# Recognizing the helical face of a DUF3572 protein

The DUF3572 domain-containing protein from Alphaproteobacteria presents a chemically mixed site: helices in which nonpolar side chains alternate with amides and charges. A binder must cover the nonpolar surface while compensating the polar groups for the water it displaces.

Target: MNNHQAENIAIAALQYIAAHETYFDHFLASSGMEAEQIKHAITTVDFQISILDFICLDESLLLSFCQTAEIEPAEPYKAFQYLSYHN

Starting minibinder, 90 residues: MPSRSDVRRPLQDALALLIEARAAASAGDEERFERFSRKVDRALDEVEALLEPFRPATPDDRDAAIELAQFLRQYAFLRRQARRLRRRRR

The two are predicted to dock like this:
Amino acid sequence: MNNHQAENIAIAALQYIAAHETYFDHFLASSGMEAEQIKHAITTVDFQISILDFICLDESLLLSFCQTAEIEPAEPYKAFQYLSYHN
Amino acid sequence: MPSRSDVRRPLQDALALLIEARAAASAGDEERFERFSRKVDRALDEVEALLEPFRPATPDDRDAAIELAQFLRQYAFLRRQARRLRRRRR
């Protein structure tokens, strides 16, 4: 796992969550954000960590994301740990 | 020729613009919806142009090949979401 791989997984997770209105609304509510703030937050490590945290807490969401993204189910958690440790 | 890392920023921009277009649609803001929808199209056209030189070739590096495949899937997914959003708004 490296920084680029972890960031790419975080952004793919956001892309997946944003495509599903119920999950996206829940994420915004839990993070205290408005949709208009995402363009400024999207490149920040703290935001990327929060996306990975959110998706890893819901097993069904996590597994459906990993299947769609064609990555191993353990990868989002590894990305979460990597970004949390190195930032 | 652009590097694979050059694709990451335009993909992120396209995603953020799509999120804003969806928010405008939910708010019933027709003018903002149309403005951001056009921005999404332009951003995805840029991503497509950056990805096109890589489509006929597979990178020798395994990690590079995986990353490219991820970018291609992300691009395709965003195109589909943009189309779905337009159909819902009519």
């Amino acid at each position: 796992m490296n920084n680029h791989q972890a960031e790419n997984i975080a952004i793919a997770a956001l892309q997946y969550i944003a495509a599903h209105e119920t999950y996206f609304d829940h994420f915004l509510a839990s993070s205290g954000m408005e949709a208009e703030q995402i363009k400024h937050a999207i490149t920040t490590v703290d935001f990327q960590i929060s996306i990975l945290d959110f998706i890893c807490l819901d097993e069904s969401l996590l597994l459906s994301f990993c299947q769609t993204a064609e990555i191993e189910p353990a990868e989002p958690y590894k990305a979460f740990q990597y970004l949390s440790y190195h930032n | 020729m652009p590097s694979r890392s050059d694709v990451r920023r335009p993909l992120q921009d396209a995603l953020a613009l799509l999120i804003e277009a969806r928010a405008a649609a939910s708010a019933g803001d027709e003018e903002r919806f149309e403005r951001f929808s056009r921005k999404v199209d332009r951003a995805l056209d840029e991503v497509e142009a950056l990805l096109e030189p890589f489509r006929p070739a597979t990178p020798d590096d395994r990690d590079a090949a995986i990353e490219l495949a991820q970018f291609l899937r992300q691009y395709a997914f965003l195109r589909r979401q943009a189309r779905r959003l337009r159909r819902r708004r009519r």

All structures and binding outcomes here are computed predictions, not measurements. Each variant is made from the template, the best design so far, and ranked against it. Substitutions always refer to the binder.

At the start, the binder's first helix lays L15 and I19 against the target's nonpolar patch around L14, F24, I38 and I42. Its third helix runs past the target's N8, Q15 and A19.

## The charged rim and the third helix

The first variant combines E to L at position 20 with R to W at position 32, and ranks far lower. In the template, binder E20 forms a salt bridge with the target's K39, despite lying near the like-charged target E36, which pairs with binder R32. Neutral replacements can form neither bridge, a plausible reason why the variant has no dependable placement.

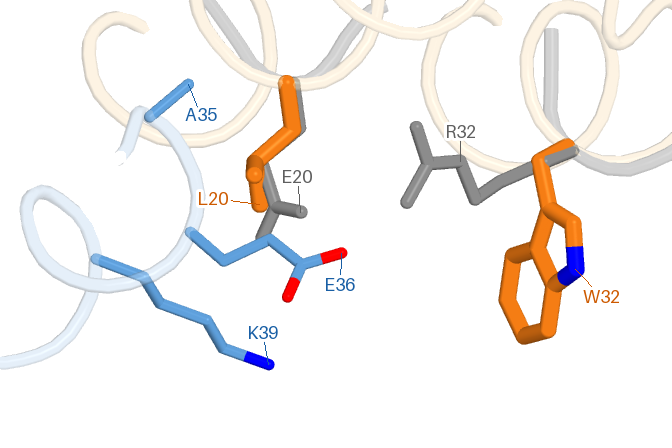
E to L at 20 and R to W at 32 near target A35, E36 and K39, with old side chains gray, new ones orange and target residues blue. Only one of the repeated predictions is pictured each time, with dashes for its possible hydrogen bonds; only those that persist from model to model count as bonds in the text.

With R to T at position 73, the rank is about the same. Binder R73 bridges to the target's E70 and hydrogen-bonds to the backbone of target A69. The variant docks differently, setting T73 against the target's F24 and I38, so the tie says little about arginine's worth in the original arrangement. The template stays.

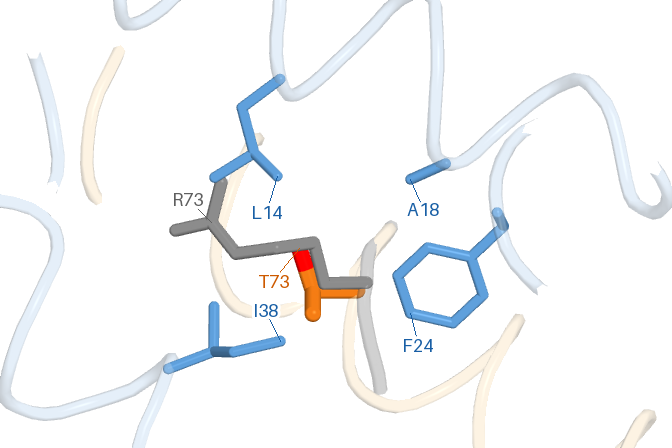
R to T at 73, with the old binder laid onto the new pose near target L14, A18, F24 and I38.

F to Q at position 71, together with R to A at position 86, ranks far lower. Binder F71 rests against the target's N8, whereas R86 has no lasting contact. Loss of the ring's broad surface is the likelier reason that docking becomes uncertain, though the pair does not isolate it.

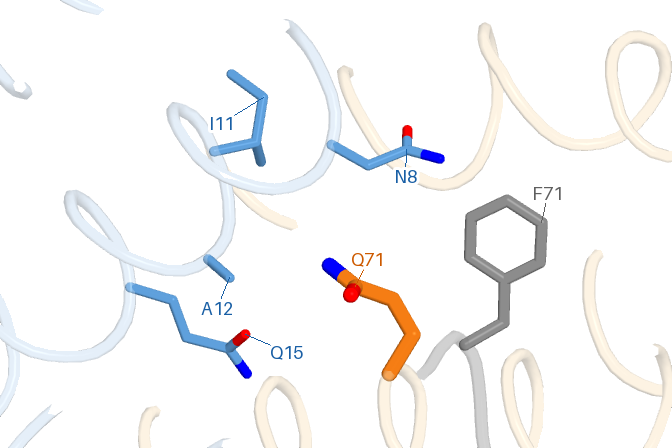
F to Q at 71, overlaid on the earlier pose near target N8, I11, A12 and Q15.

Pairing E to L at position 20 with F to Y at position 77 gives a far lower rank and no reliable complex. The bridge to target K39 is again impossible. Binder F77 covers the target's Q15, Y16 and A19, where an added hydroxyl might be hard to accommodate, but either substitution could be responsible.

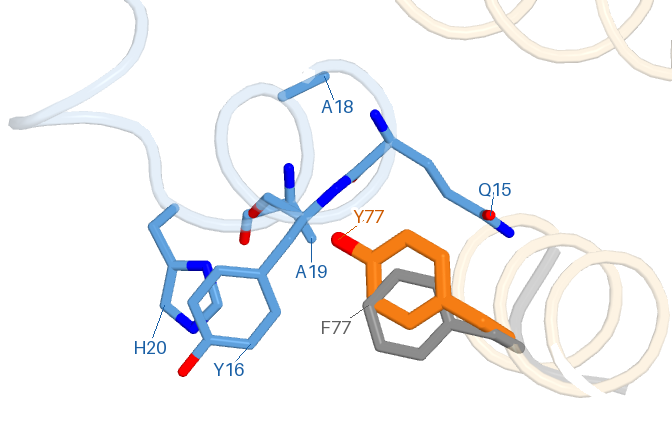
F to Y at 77, overlaid on the earlier pose near target Q15, Y16, A18, A19 and H20.

A variant with R to Y at position 8 and A to L at position 23 ranks lower. Binder R8 hydrogen-bonds to the target's H4 and pairs with its E7, while A23 just grazes target A35 and E36. Tyrosine forfeits the charge and leucine may crowd the rim; the docking is too uncertain to tell which matters.

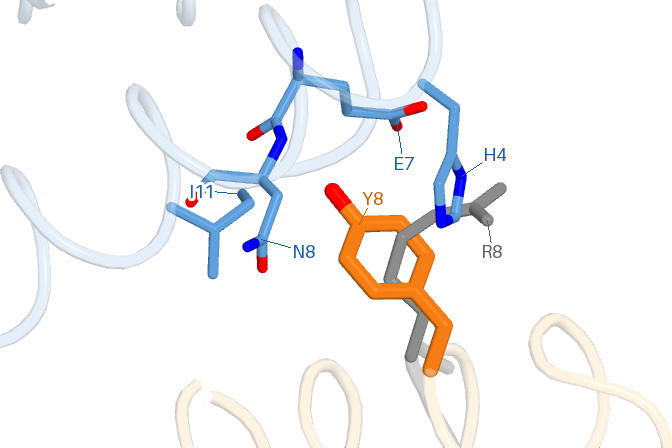
R to Y at 8 beside target H4, E7, N8 and I11.

F to V at position 71 with L to Q at position 78 ranks far lower. Binder F71 and L78 lie against the target's N8 and Q15, respectively. One becomes smaller and the other polar, so reduced nonpolar cover over these amides may explain the lack of a settled pose.

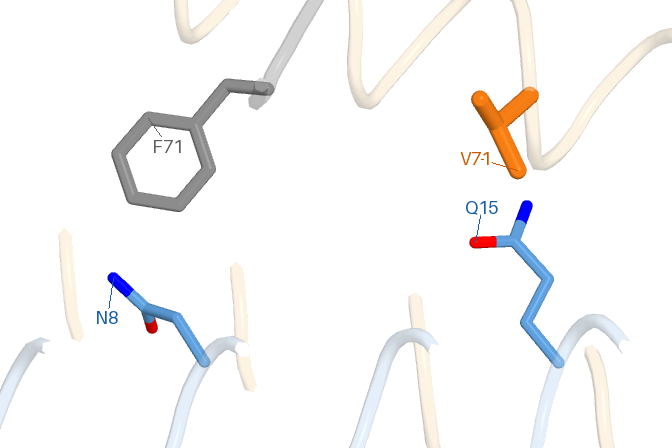
F to V at 71, overlaid on the earlier pose near target N8 and Q15.

For E to K at position 20 plus D to E at position 63, the rank is far lower, with no trustworthy docking. Binder D63 only brushes the target's Q5 and keeps its charge. Suspicion falls more on the lysine, which could pair with target E36 but would repel target K39.

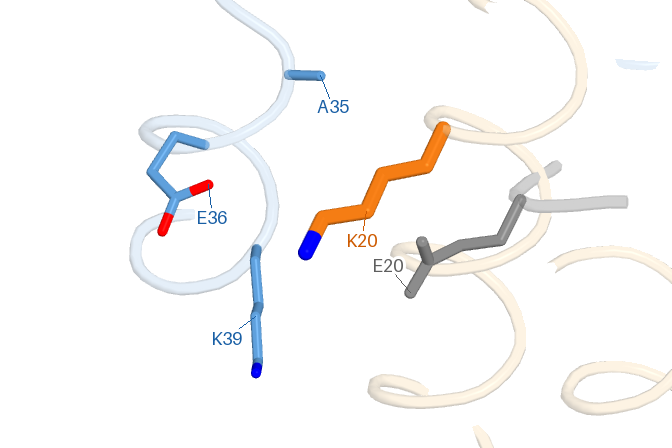
E to K at 20 beside target A35, E36 and K39.

## The first helix and its flanks

R to P at position 4 ranks far higher and becomes the template. Neither residue keeps a contact with the target, yet binder R9 gains a salt bridge to target E7 and rests against target T43. Proline restricts the backbone and is often accommodated in a helix's first turn, so it may act indirectly by organizing this end of the helix.

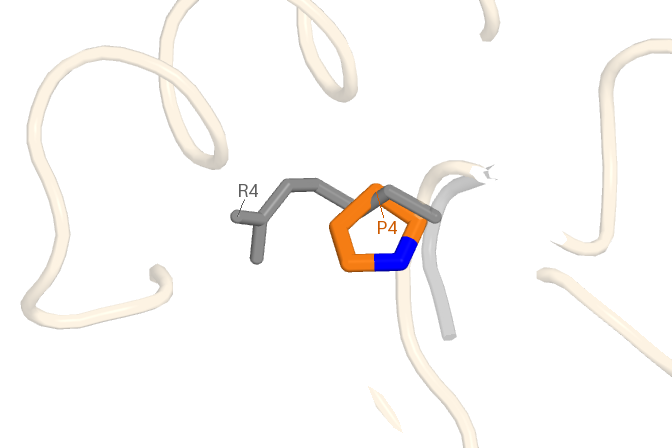
R to P at 4, with no target residue close enough to draw.

Combining E to K at position 20 with F to R at position 71 ranks far lower. Positive charges replace both the partner of target K39 and the ring against target N8, and no convincing complex emerges. Both positions have featured in earlier declines, always with a second substitution, so their shares remain unresolved.

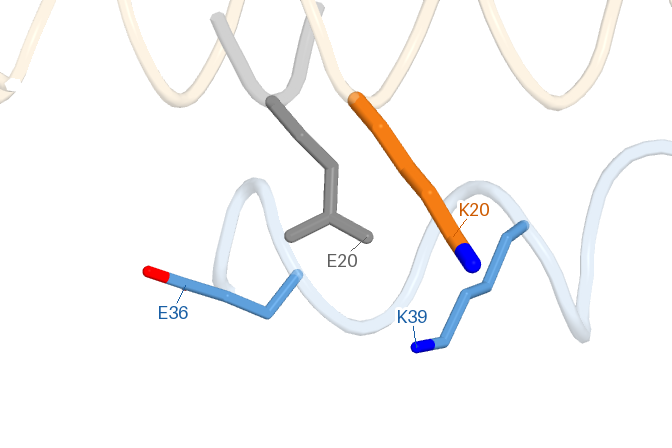
E to K at 20, overlaid on the earlier pose near target E36 and K39.

L to R at position 15 and Q to N at position 74 together rank far lower, leaving the docking undefined. Binder L15 nestles among the target's L14, Q15 and I42, where burying a charge should be costly. Binder Q74 hydrogen-bonds with target Q15 and the backbone of target N8, and a shorter amide might not keep those bonds.

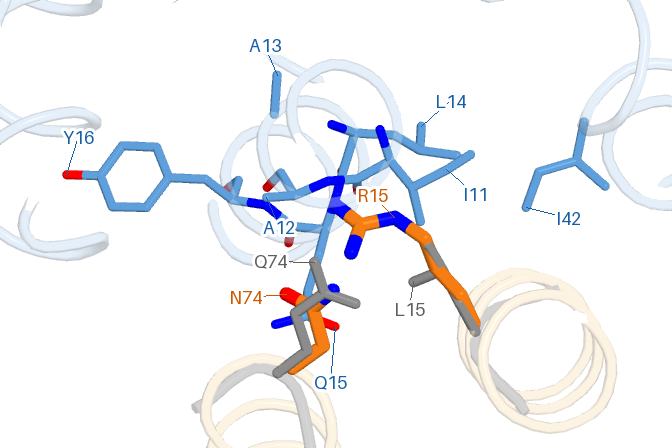
L to R at 15 and Q to N at 74, overlaid on the earlier pose near target I11, L14, Q15 and I42.

The rank hardly moves with V to I at position 7 and E to D at position 31. Both preserve chemical character, and neither position engages the target consistently before or after. The template is retained.

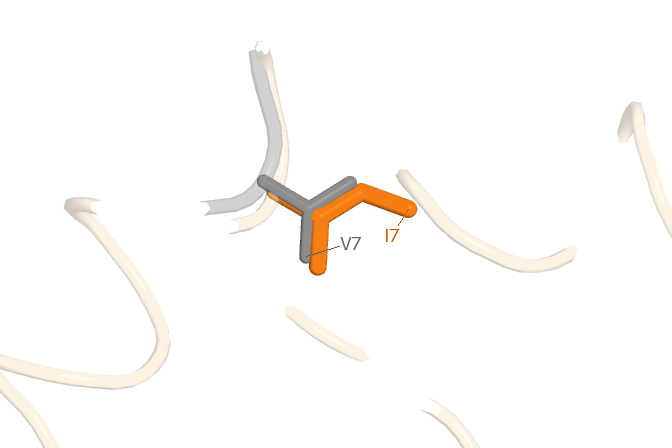
V to I at 7, with no target residue near enough to show.

R to W at position 8, joined by F to P at position 77, ranks far lower and lacks a credible pose. Tryptophan cannot reproduce binder R8's combination of a bridge to target E7 and hydrogen bonds to target H4 and N8. Proline removes the ring lying on target Q15 and A19 and, placed well inside a helix, probably distorts it.

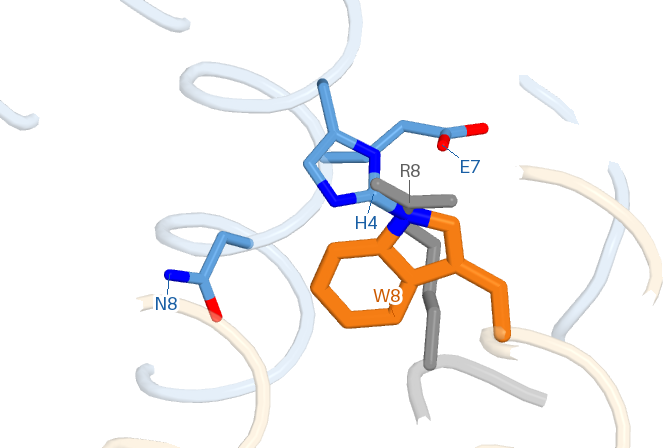
R to W at 8 beside target H4, E7 and N8.

A to R at position 69 leaves the rank essentially level. Neither side chain holds a target contact. Binder R73 regains the bridge to target E70 seen in the starting design, without evident benefit, and the substitution is not kept.

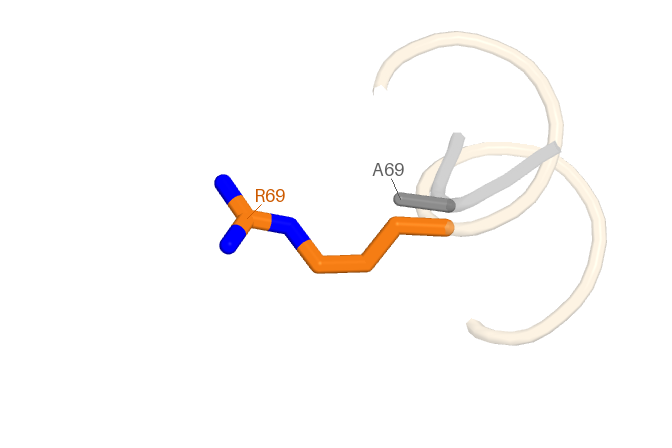
A to R at 69, with no target residue within drawing range.

## The surface around the target's N8, Q15 and A18

With R to F at position 22 and R to K at position 32, the variant ranks far lower and cannot be placed with confidence. Binder R22 donates a hydrogen bond to the backbone of target A18, which a phenyl ring cannot do. Lysine could in principle preserve R32's bridge to target E36, making position 22 the stronger suspect.

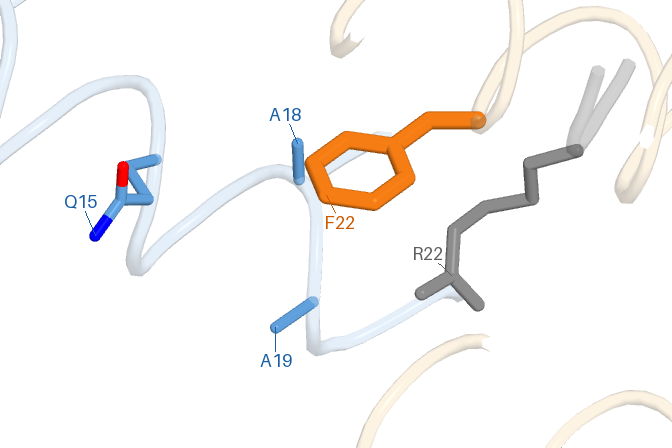
R to F at 22, overlaid on the earlier pose near target Q15, A18 and A19.

Q to N at position 74 with R to E at position 80 ranks higher, and both enter the template. Binder N74 still lies against target Q15 but loses glutamine's hydrogen bonds. Position 80 has no persistent target contact either way, while binder R73 recovers its bridge to target E70. These contacts do not explain the gain or assign it to one substitution. Asparagine is evidently acceptable here, however, which points to R15 as the trouble in its earlier pairing.

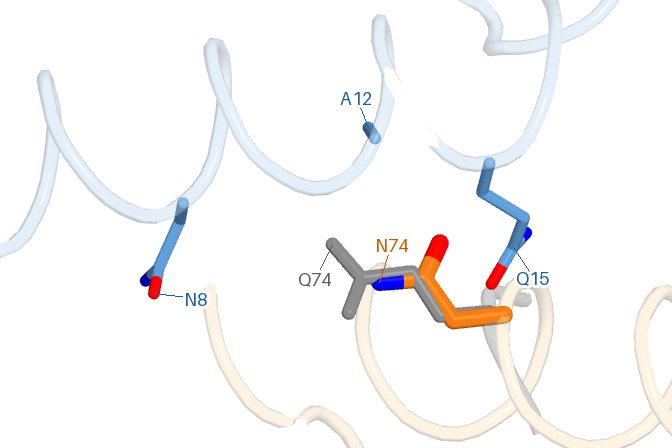
Q to N at 74 beside target N8, A12 and Q15.

R to K at position 22 plus E to N at position 67 ranks far lower. Binder N67 keeps the hydrogen bond to target N8, but K22 merely skims target A18, losing the backbone bond. Binder R9's bridge to target E7 also disappears. Positive charge alone may be insufficient at position 22, although the charge lost at 67 could contribute.

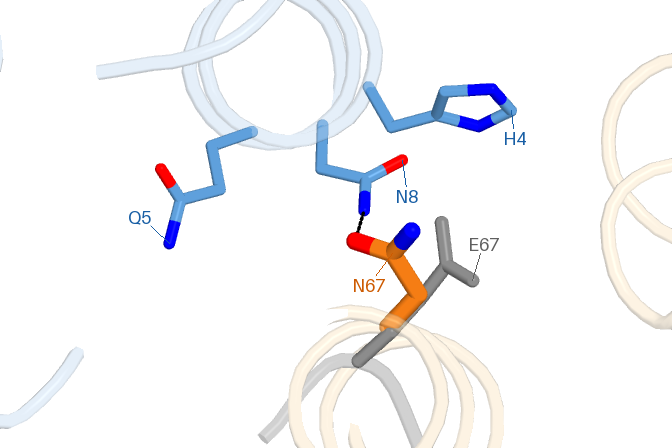
E to N at 67 beside target H4, Q5 and N8.

## Contacts along the edges of the nonpolar patch

S to K at position 26 ranks about level. Serine makes only glancing contact with the target's E21, whereas lysine bridges to both E21 and D25 of the target. At an exposed edge, the cost of shedding water and restraining a flexible side chain may offset that attraction. The template keeps serine.

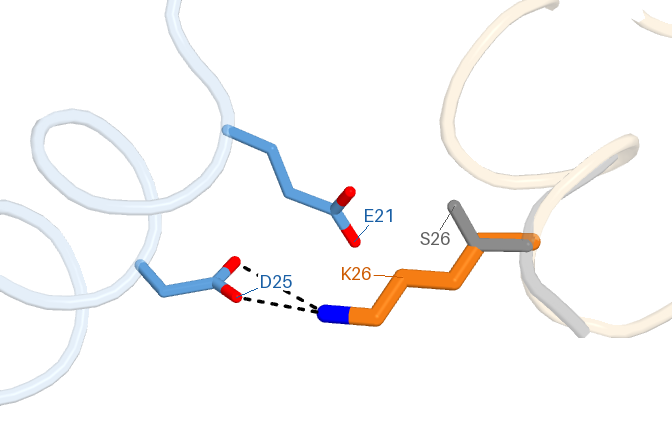
S to K at 26 beside target E21 and D25.

R to M at position 22, made alone, ranks far lower. Methionine is long and flexible but cannot donate the hydrogen bond to target A18's backbone, and the docking becomes unreliable. This isolates position 22. Together with the phenylalanine and lysine variants, it suggests that the reach and hydrogen-bonding geometry of arginine's guanidinium group matter.

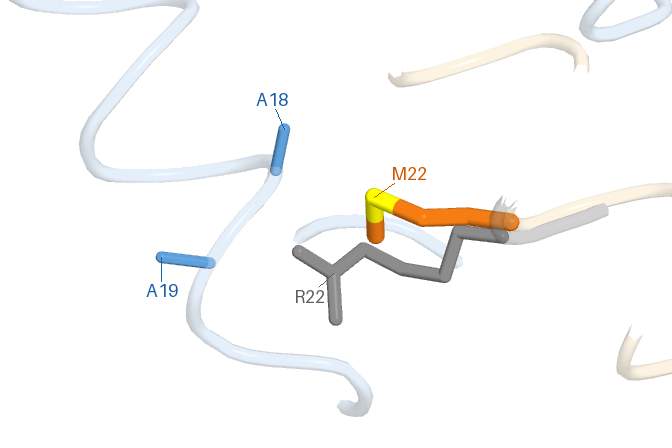
R to M at 22 beside target A18 and A19.

A to I at position 16 produces no clear change in rank and is not adopted. Alanine touches the target's K39, and isoleucine adds its I38 and I42. Meanwhile binder L15 loses contact with target I42, R9 leaves target T43, and R8 loses its hydrogen bond to target H4. The extra bulk seems to trade one set of contacts for another.

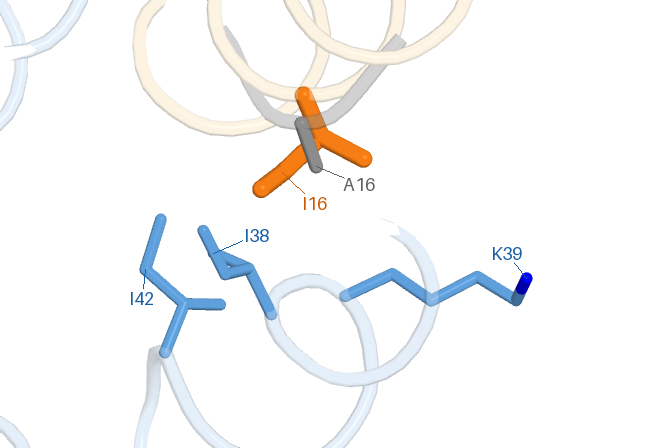
A to I at 16 beside target I38, K39 and I42.

## What the site asks of a binder

The best design carries R to P at position 4, Q to N at position 74 and R to E at position 80. It ranks far higher than the start, with a confidently modelled interface.

Final sequence: MPSPSDVRRPLQDALALLIEARAAASAGDEERFERFSRKVDRALDEVEALLEPFRPATPDDRDAAIELAQFLRNYAFLREQARRLRRRRR

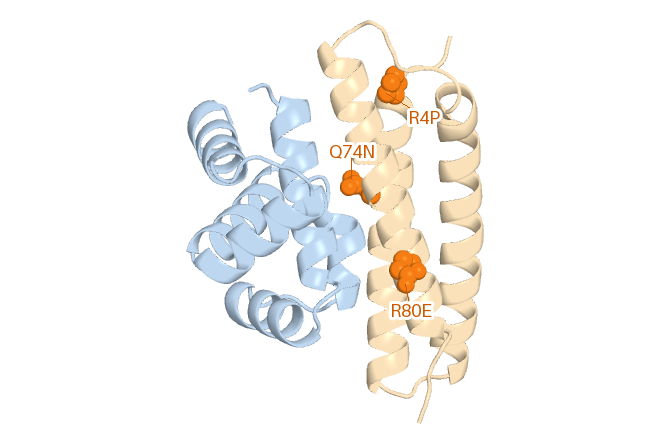
The final complex, with the target pale blue, the binder pale orange and side chains that differ from the start as orange spheres.

The predictions favor a nonpolar center, with binder L15 and I19 on the target's hydrophobic patch and F71, F77 and L78 covering its N8, Q15 and A19. Around this they favor specific polar partners: binder R22 for the target's A18 backbone, an acid at position 20 for its K39, and R8 and R9 for its H4, N8 and E7. Support is most direct for R22; most other preferences rest on paired substitutions or modelled contacts alone.

Proline at binder position 4 is favored despite lying outside the interface, as is N74 with E80, taken as a pair. The predictions argue against charge in the nonpolar center, proline within the third helix, and replacing R22 or E20. Extra bulk at position 16 and extra salt bridges from position 26 bring no clear gain in predicted binding.